# Fitting a nanobody to the strands and loops of ribosomal protein bL21

A site made of β-strands and loops poses a mixed chemical problem. Its nonpolar side chains favor burial, while its charged groups and exposed backbone need new partners for any water that a binder displaces. The target here, large ribosomal subunit protein bL21 from Chlamydia trachomatis serovar L2, offered such a surface, with leucines and valines lying among acids, amides and lysines.

Target sequence: MEPYAVIQTGNKQYQVRKGDVIDVELLDGISEENKEVLFQDVLFTFDGEKASVGAPTVGNAVVKGELVSFVRGEKVVAYKYKKRKNYHKKIGHRQNYLRVKISDLVM

The binder was a nanobody of 125 residues, with the variable loops CDR1, CDR2 and CDR3.

Starting sequence: QVQLVESGGGSVQAGGSLRLSCAASGSTSTIGQYGWFRQAPGKEREGVAALVTKIREPYYADSVKGRFTVSLDNAKNTVYLQMNSLKPEDTALYYCAAARFVFLGSLRPKDFGYWGQGTQVTVSA

The two are predicted to dock like this:
């Protein structure tokens, strides 16, 4: 059975294997250069034989990835909120994502 | 949601040492990487050192390798920059920074989302 991990980033969880491509929310600034990325919030690992469950994270487990591209998301769906006064204060915000290829599961 | 407060700046003669501290508060468990940056008069802000929090992996600008050491005390949520063998060229306003998302080896300001107010370091000849 192929090794995999479950990571958490941007309040979302991702089950990942080496070679997977995922889109994760950009949490800080904006980076447009190709760089290695690191996910340190690893909730679960399976190494091919043994599973480890985090409490809340698995020891020194990390998941490495390579930045493939910067992906601009669409604007937040404005139609659902236009009728409320508070909505207009947040119009135009976009969710930015990083497309990351998983390069290594370090268990 | 994260606040960073630097301290430990001051004046010192060339060859001397200073230790900068950066106290982090708020949602510090979400921080994946700390950084130290500096801005000298008439220059752009540049990265000095960075530390990946859980694996404790440091990165340094070439100009400070062997002289500066970054470290983290998790119990105090405090990041340190030990600066040895200081030179007049090290004179700058030093900033602590933090990022939730880790771009490994990055010393670029735009990869960090949280910033302190800065602490002045002045190195006289």
């Amino acid at each position: 059975m192929e090794p995999y991990a479950v990571i958490q980033t941007g309040n979302k969880q991702y089950q990942v294997r080496k070679g997977d491509v995922i889109d994760v929310e950009l949490l800080d600034g904006i980076s447009e250069e190709n760089k290695e990325v690191l996910f340190q919030d690893v909730l679960f690992t399976f190494d091919g034989e043994k599973a480890s469950v985090g409490a809340p994270t698995v020891g020194n487990a990390v998941v490495k990835g390579e930045l493939v591209s910067f992906v601009r998301g669409e604007k937040v769906v404005a139609y659902k909120y236009k009728k409320r006064k508070n909505y207009h204060k947040k119009i135009g915000h976009r969710q930015n994502y990083l497309r990351v290829k998983i390069s290594d599961l370090v268990m | 949601q994260v606040q960073l407060v630097e301290s430990g700046g001051g004046s010192v003669q060339a060859g001397g040492s200073l230790r900068l501290s950066c106290a982090a508060s708020g949602s510090t468990s979400t921080i994946g990487q700390y950084g130290w940056f500096r801005q000298a008069p008439g220059k752009e802000r540049e990265g000095v050192a960075a530390l990946v929090t859980k694996i404790r992996e440091p990165y340094y600008a070439d100009s400070v390798k062997g002289r500066f050491t970054v470290s983290l005390d998790n119990a105090k949520n405090t990041v340190y920059l030990q600066m040895n063998s200081l030179k007049p060229e090290d004179t700058a306003l030093y900033y602590c920074a933090a990022a939730r998302f880790v771009f490994l080896g990055s010393l670029r300001p735009k990869d960090f989302g949280y910033w302190g107010q800065g602490t002045q370091v002045t190195v006289s000849a």

Residues are numbered sequentially along each chain, without an antibody numbering scheme. Each mutant was built from the best design so far, called the baseline, and compared with it. All structures and all shifts in binding were computed, and none was checked by experiment.

## 1. Alanine in place of Ser106, lysine in place of Asp111

This mutant was predicted to behave as a severely compromised binder. In the starting CDR3, Ser106 had no steady contact with the target, while Asp111 hydrogen-bonded to target Ser31. The mutant could not be placed reliably on the target.

Lysine reverses aspartate's charge and cannot accept a hydrogen bond through its charged amine, which made position 111 the likelier cause, although the two mutations were not separated. The starting design remained the baseline.

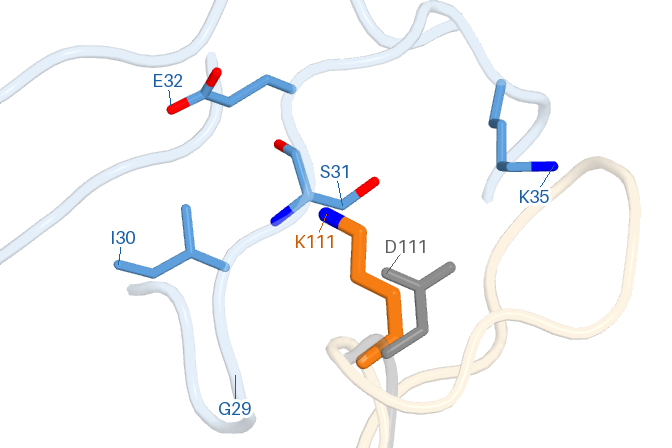
Lysine (orange) in place of Asp111 (gray), with the mutant laid onto the earlier pose beside target residues (blue) including Ser31, Glu32 and Lys35. Throughout, dashed lines are the polar contacts of just the one model drawn; the text goes by what most predictions agree on, which may be fewer bonds.

## 2. Serine in place of Thr30, methionine in place of Phe101

One would expect this mutant to bind the target more tightly than the baseline did. In CDR3, Phe101 had rested against target Val24, Val37, Phe39 and Leu98. Methionine lay instead against target Leu26, Leu27 and Leu98 and kept the backbone hydrogen bond to target Asp28. The backbone of Ile55, in CDR2, also gained a hydrogen bond to target Gln40.

A flexible nonpolar chain may have followed the leucine surface better than a rigid ring. Position 30 in CDR1 made no steady contact before or after, but an indirect contribution could not be excluded. Both mutations entered the baseline.

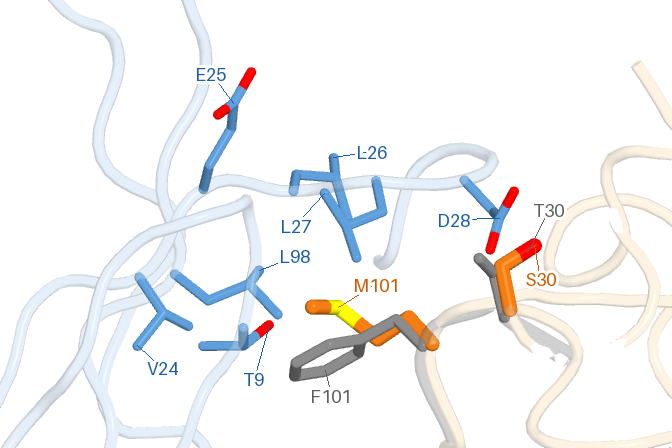
Methionine in place of Phe101 and serine in place of Thr30, with target Val24, Leu26, Leu27, Asp28 and Leu98.

## 3. Asparagine in place of Arg100, serine in place of Phe103

These substitutions sharply reduced predicted affinity for the target. Arg100 had lain against target Leu27 and hydrogen-bonded to its backbone, while holding target Asp28 through a salt bridge and a backbone hydrogen bond. Phe103, also in CDR3, had covered target Ser31, Val37 and Leu98.

No dependable complex emerged. Asparagine lacks arginine's charge and reach, and serine offers almost no nonpolar surface, so either loss could have been responsible. Neither mutation was kept.

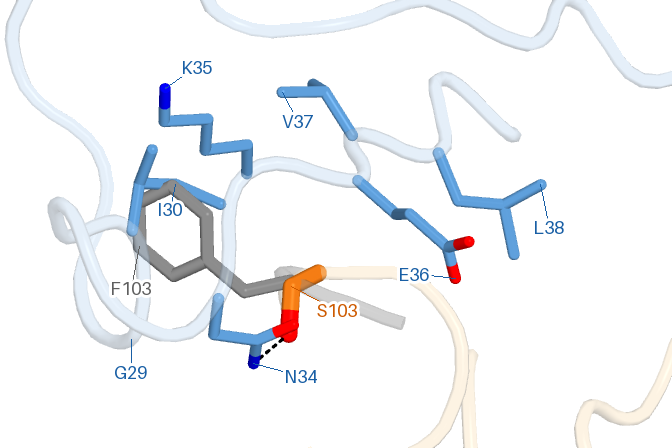
Serine in place of Phe103, with target Ile30, Lys35, Glu36 and Val37.

## 4. Tyrosine in place of Ala99, phenylalanine in place of Met101

Computed affinity following these CDR3 mutations turned out far lower. Ala99 had only grazed target Asp28, and Met101 had nestled among the target's leucines. The mutant's binding position was uncertain.

Because the starting design had accommodated phenylalanine at 101, suspicion fell on the tyrosine, whose ring may have crowded the loop. The pair did not isolate that effect, and both mutations were dropped.

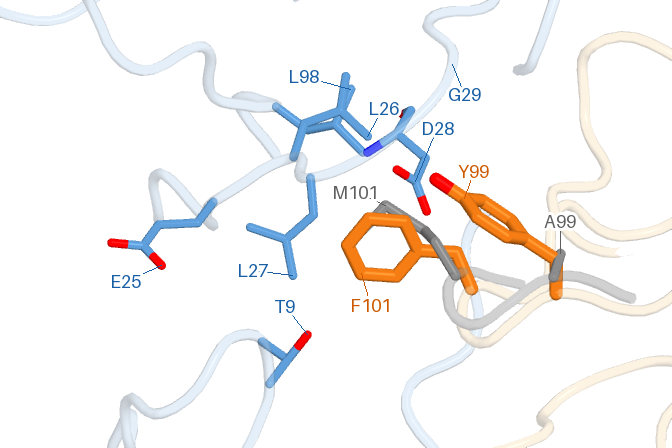
Phenylalanine in place of Met101 and tyrosine in place of Ala99, with target Leu26, Leu27, Asp28 and Leu98.

## 5. Aspartate in place of Ala99

This mutant behaved, in the prediction, as a much poorer binder. Alanine's light touch on target Asp28 gave way to a model with no trustworthy interface.

A carboxylate here would probably have repelled that target aspartate. Since both aspartate and tyrosine are larger than alanine, lack of room was also a plausible reason. The baseline kept Ala99.

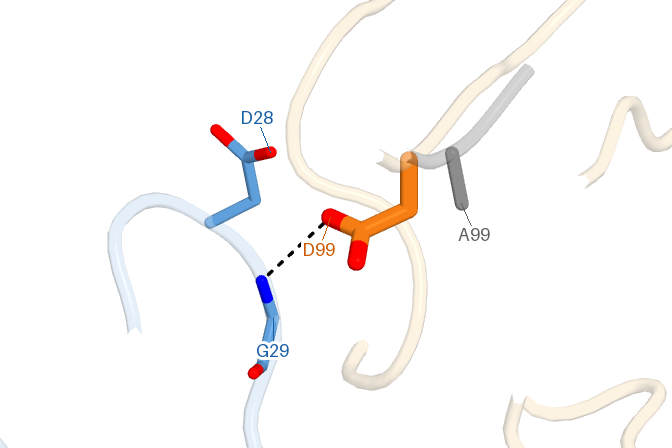
Aspartate in place of Ala99, with target Asp28 and Gly29.

## 6. Alanine in place of Val102, leucine in place of Ser106

Compared with the baseline, this mutant would be expected to bind more weakly. Alanine preserved the backbone-to-backbone hydrogen bond between CDR3 position 102 and target Leu38, but lost valine's packing against that leucine. Position 106 had no steady contact as either serine or leucine.

In CDR2, Val52 and Ile55 now leaned on target Leu38, and Lys54 gained a hydrogen bond to the backbone of target Gln40. However, Ile55 lost its bond to that glutamine, and CDR3's Phe103 left target Ser31. The new packing apparently did not replace valine's, though a cost from Leu106 remained possible. The baseline stood.

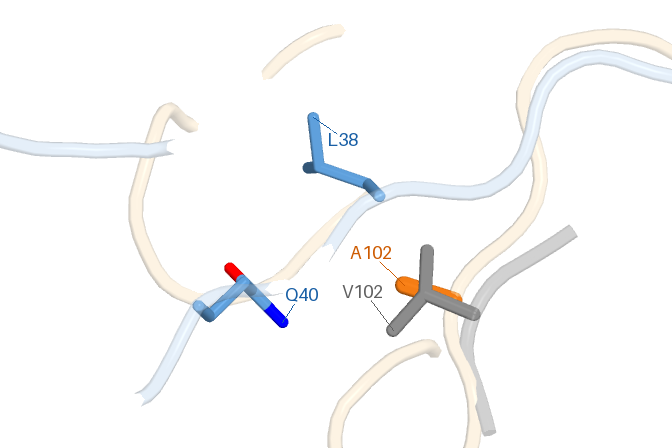
Alanine in place of Val102, with target Leu38 and Gln40.

## 7. Tyrosine in place of Gln33, threonine in place of Ile55

These substitutions enhanced modelled affinity for the target. Position 33 in CDR1 made no steady contact in either form. Threonine at 55 gave up the backbone hydrogen bond to target Gln40 and only brushed that residue and target Val62.

The larger change came next door, where the nanobody's Lys54 exchanged its salt bridge with target Asp41 for hydrogen bonds to the backbone of target Gln40, Val58 and Gly59. One or both mutations may have let the lysine's amine settle among carbonyl oxygens, so a mutation's neighbors deserve inspection too. Both were carried forward.

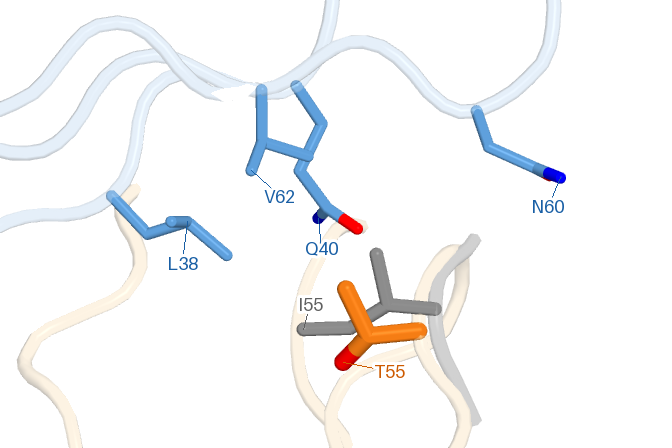
Threonine in place of Ile55, with target Leu38, Gln40, Asn60 and Val62.

## 8. Glutamine in place of Val52, tyrosine in place of Arg100

Predicted affinity after these mutations was much lower. Val52 in CDR2 had made only glancing contact with target Leu38 and Gln40, whereas Arg100 had gripped target Leu27 and Asp28. The mutant had no well-defined bound arrangement.

Tyrosine, like asparagine earlier, could not supply the salt bridge, which suggested that the positive charge mattered. Arg100 was never changed alone, however, and the polar glutamine may also have disturbed CDR2. Both mutations were discarded.

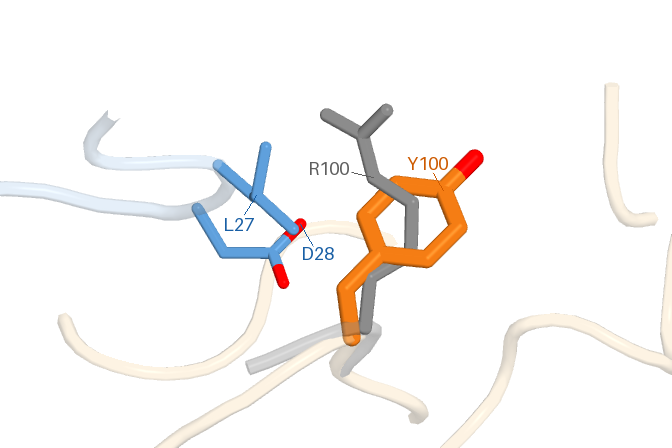
Tyrosine in place of Arg100, with the mutant laid onto the earlier pose beside target Leu27 and Asp28.

## 9. Asparagine in place of Gly32

This mutant was modelled as a compromised binder. Gly32 in CDR1 had hydrogen-bonded to target Gln40 through its backbone. Asparagine retained that bond and added side-chain hydrogen bonding and packing with the same glutamine.

The contacts therefore did not explain the decline. Glycine may have allowed a more relaxed loop shape, or stripping water from the amide may have cost more than the new contacts repaid. Gly32 stayed.

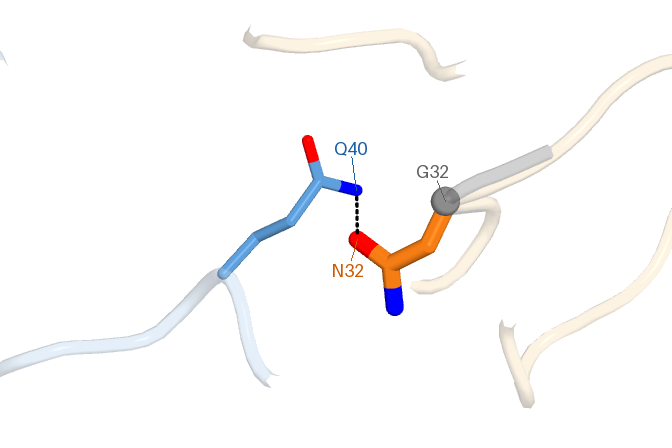
Asparagine in place of Gly32, with target Gln40.

## 10. Glutamine in place of Lys54

One would expect this mutant to bind far more weakly than the baseline. From CDR2, Lys54 had hydrogen-bonded to the backbone of target Gln40, Val58, Gly59 and Ala61 while lying against target Gln40 and Asn60. With glutamine, no convincing complex was found.

A cluster of backbone carbonyls suits a charged amine that donates hydrogen bonds in several directions. Glutamine, shorter and neutral, probably could not fill that role. The baseline retained lysine.

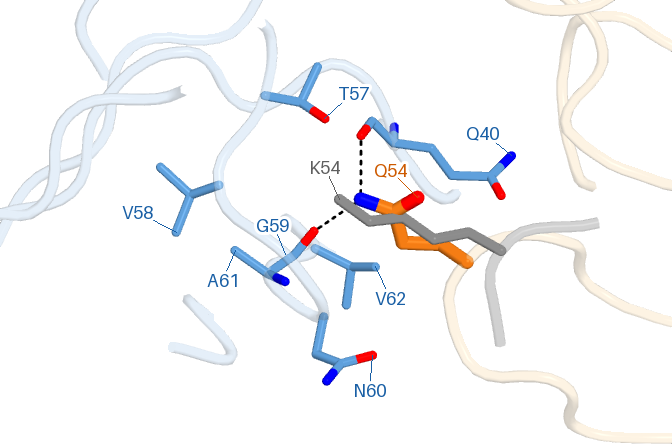
Glutamine in place of Lys54, with target Gln40, Val58, Gly59, Asn60 and Ala61.

## 11. Aspartate in place of Arg108

This substitution raised predicted affinity for the target. In the starting design, Arg108 of CDR3 had bonded to target Ser31 and Glu33 while sitting near the like-charged target Lys35, but in the current baseline it had no steady partner. Aspartate tucked against target Ser31.

Elsewhere in CDR3, Phe103 gained packing with target Ile30, and Asp111 gained a hydrogen bond to the backbone of target Ser31. Met101 and Phe103 both lost touch with target Leu26. A short acid may have suited the neighborhood of the target's lysine better than a long cation, allowing the loop to reseat. Asp108 joined the baseline.

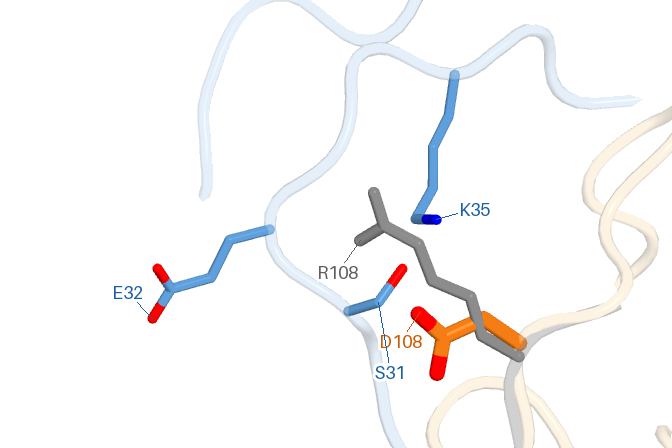
Aspartate in place of Arg108, with target Ser31, Glu32 and Lys35.

## 12. Serine in place of Asp111

Computed affinity following this mutation turned out essentially unchanged. Asp111 had hydrogen-bonded to the side chain and backbone of target Ser31 and formed a salt bridge with target Lys35. Serine bonded to target Asn34 instead. The nanobody's Phe103 likewise shifted from target Lys35 to Asn34, and its Lys110 lost a backbone bond to target Ile30.

These polar contacts seemed exchangeable, perhaps because water competed for them and left little net benefit. The baseline kept Asp111.

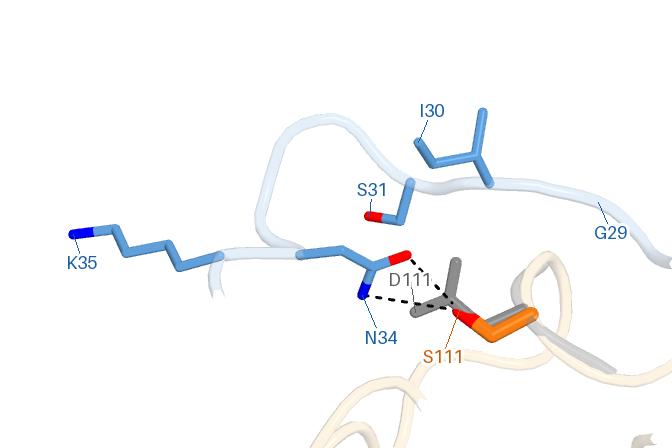
Serine in place of Asp111, with target Ile30, Ser31, Asn34 and Lys35.

## 13. Isoleucine in place of Leu104

This mutant was predicted to behave as a binder roughly equivalent to the baseline. Both residues made the backbone-to-backbone hydrogen bond from CDR3 to target Glu36 and lay across target Glu36 and Leu38. Isoleucine also reached target Val37 and Lys64, while Thr53 in CDR2 lost a hydrogen bond to target Gln40.

The changes may have cancelled, or either aliphatic side chain may have sufficed once the backbone was paired. Leu104 remained.

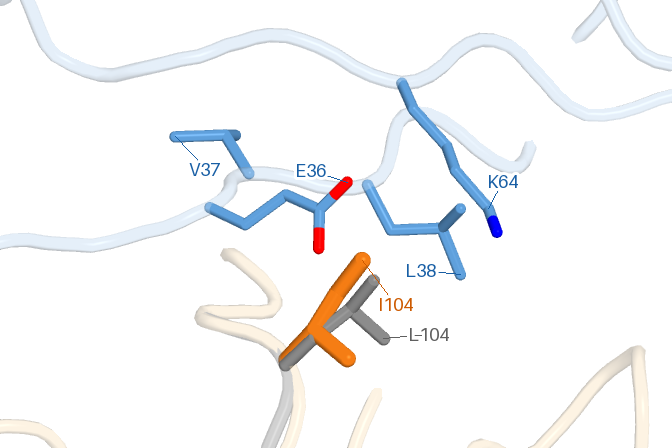
Isoleucine in place of Leu104, with target Glu36, Val37, Leu38 and Lys64.

## 14. Leucine in place of Phe103, glutamate in place of Lys110

This mutant would be expected to hold the target much more weakly than the baseline did. Phe103 had sat among target Ile30, Lys35, Val37 and Leu98. Lys110, further along CDR3, had paired its backbone with that of target Ile30 and rested on target Ser31. The mutant's placement was too uncertain to interpret.

Leucine may have underfilled the ring's space, and glutamate added an acid between the nanobody's own Asp108 and Asp111. Either could have unsettled the loop, and neither was adopted.

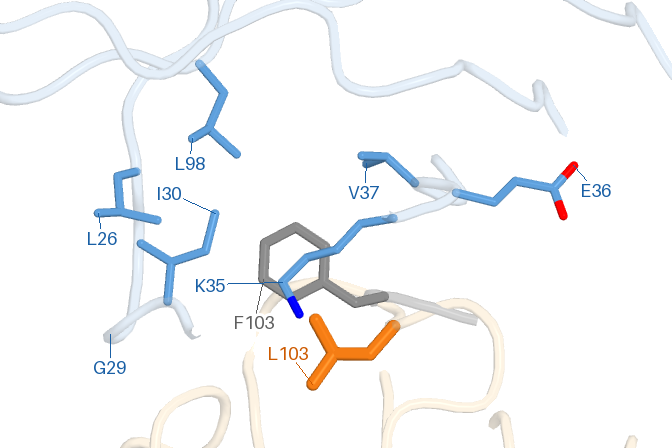
Leucine in place of Phe103, with the mutant laid onto the earlier pose beside target Ile30, Lys35, Val37 and Leu98.

## 15. Tyrosine in place of Met101, asparagine in place of Asp111

These substitutions greatly reduced modelled affinity. Tyrosine kept methionine's contacts with target Leu27, Asp28 and Leu98 and spread onto target Glu25, Leu26 and Phe39. It also hydrogen-bonded to target Thr9 and the backbone of target Glu25. Asparagine exchanged aspartate's links to target Ser31 and Lys35 for hydrogen bonds to target Asn34 and the backbone of target Gly29.

Other CDR3 contacts shifted too. Phe103 moved from target Lys35 to Asn34, Lys110 switched its backbone partner from target Ile30 to Gly29, and Asp108 traded packing for a hydrogen bond at target Ser31. The contacts alone did not account for so large a decline, though a bulky ring and a lost charge may together have strained the fit. The baseline was unchanged.

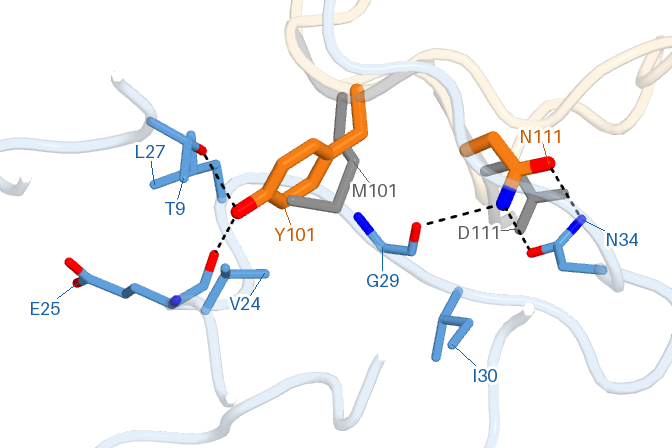
Tyrosine in place of Met101 and asparagine in place of Asp111, with target Thr9, Glu25, Leu27, Gly29 and Asn34.

## 16. Glycine in place of Phe103

Predicted affinity following this mutation fell steeply. The ring that had met target Ile30, Lys35, Val37 and Leu98 was gone, and no reliable bound structure remained.

This mutant isolated position 103, which had earlier changed only in pairs. Lost nonpolar bulk was a likely cause, consistent with the serine and leucine mutants, and glycine's flexibility may have added to the cost. Phe103 was retained.

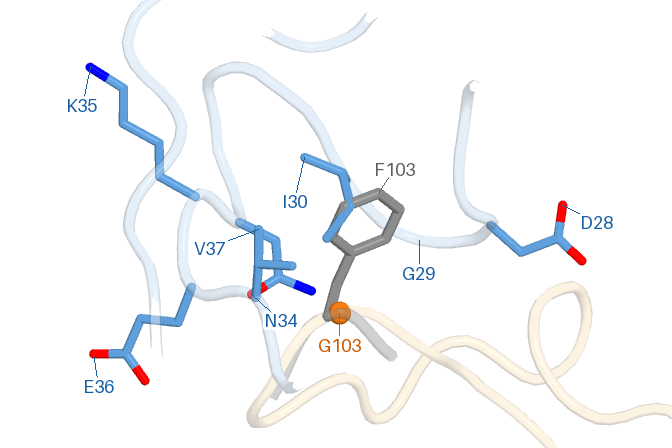
Glycine in place of Phe103, with target Ile30, Asn34, Lys35 and Val37.

## The final design and what this target wants

The best design overall was mutant 11, which had a confidently modelled interface and was predicted to bind far better than the starting nanobody. It carried serine in place of Thr30, tyrosine in place of Gln33, threonine in place of Ile55, methionine in place of Phe101 and aspartate in place of Arg108.

Final sequence: QVQLVESGGGSVQAGGSLRLSCAASGSTSSIGYYGWFRQAPGKEREGVAALVTKTREPYYADSVKGRFTVSLDNAKNTVYLQMNSLKPEDTALYYCAAARMVFLGSLDPKDFGYWGQGTQVTVSA

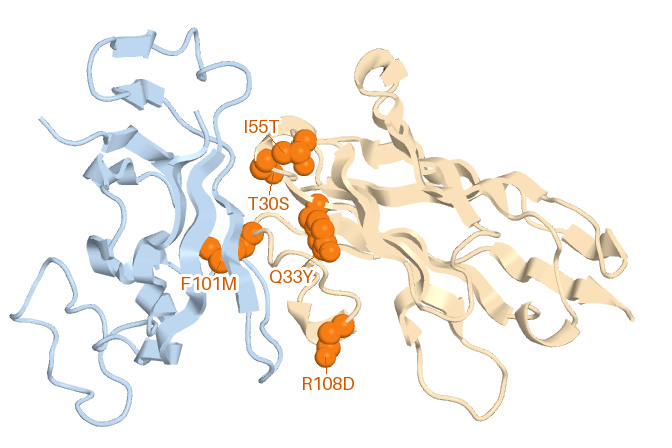
The whole final complex, with the target in pale blue, the binder in pale orange and the side chains that differ from the start as orange spheres.

The predictions favored a CDR3 that paired its backbone with target Glu36 and Leu38 and covered the nearby nonpolar surface. That meant valine at 102, phenylalanine at 103, and leucine or isoleucine at 104. Beside target Leu27 and Asp28, they favored a small alanine at 99, a positive arginine at 100 and a flexible methionine at 101, although the evidence for the last two came only from paired mutations. Near target Ser31, aspartate was preferred to arginine at 108, while 111 accepted aspartate or serine.

Outside CDR3, the predictions favored lysine at 54, directed at the backbone of target Gln40 and the loop from target Val58 to Ala61. They also favored glycine at 32, meeting target Gln40 through its backbone alone.

The clearest things to avoid, as predicted from single mutations, were removing the ring at 103, replacing the charged amine at 54 with an amide, and placing an acid at 99 or an asparagine at 32. Paired mutations also cautioned against losing the charge at 100, shrinking 102, putting tyrosine at 99 or 101, and reversing the charge at 110 or 111. Extra contacts alone were a poor guide to predicted affinity, and the favored designs kept the nanobody's Lys54 and Phe103 while changing the residues around them.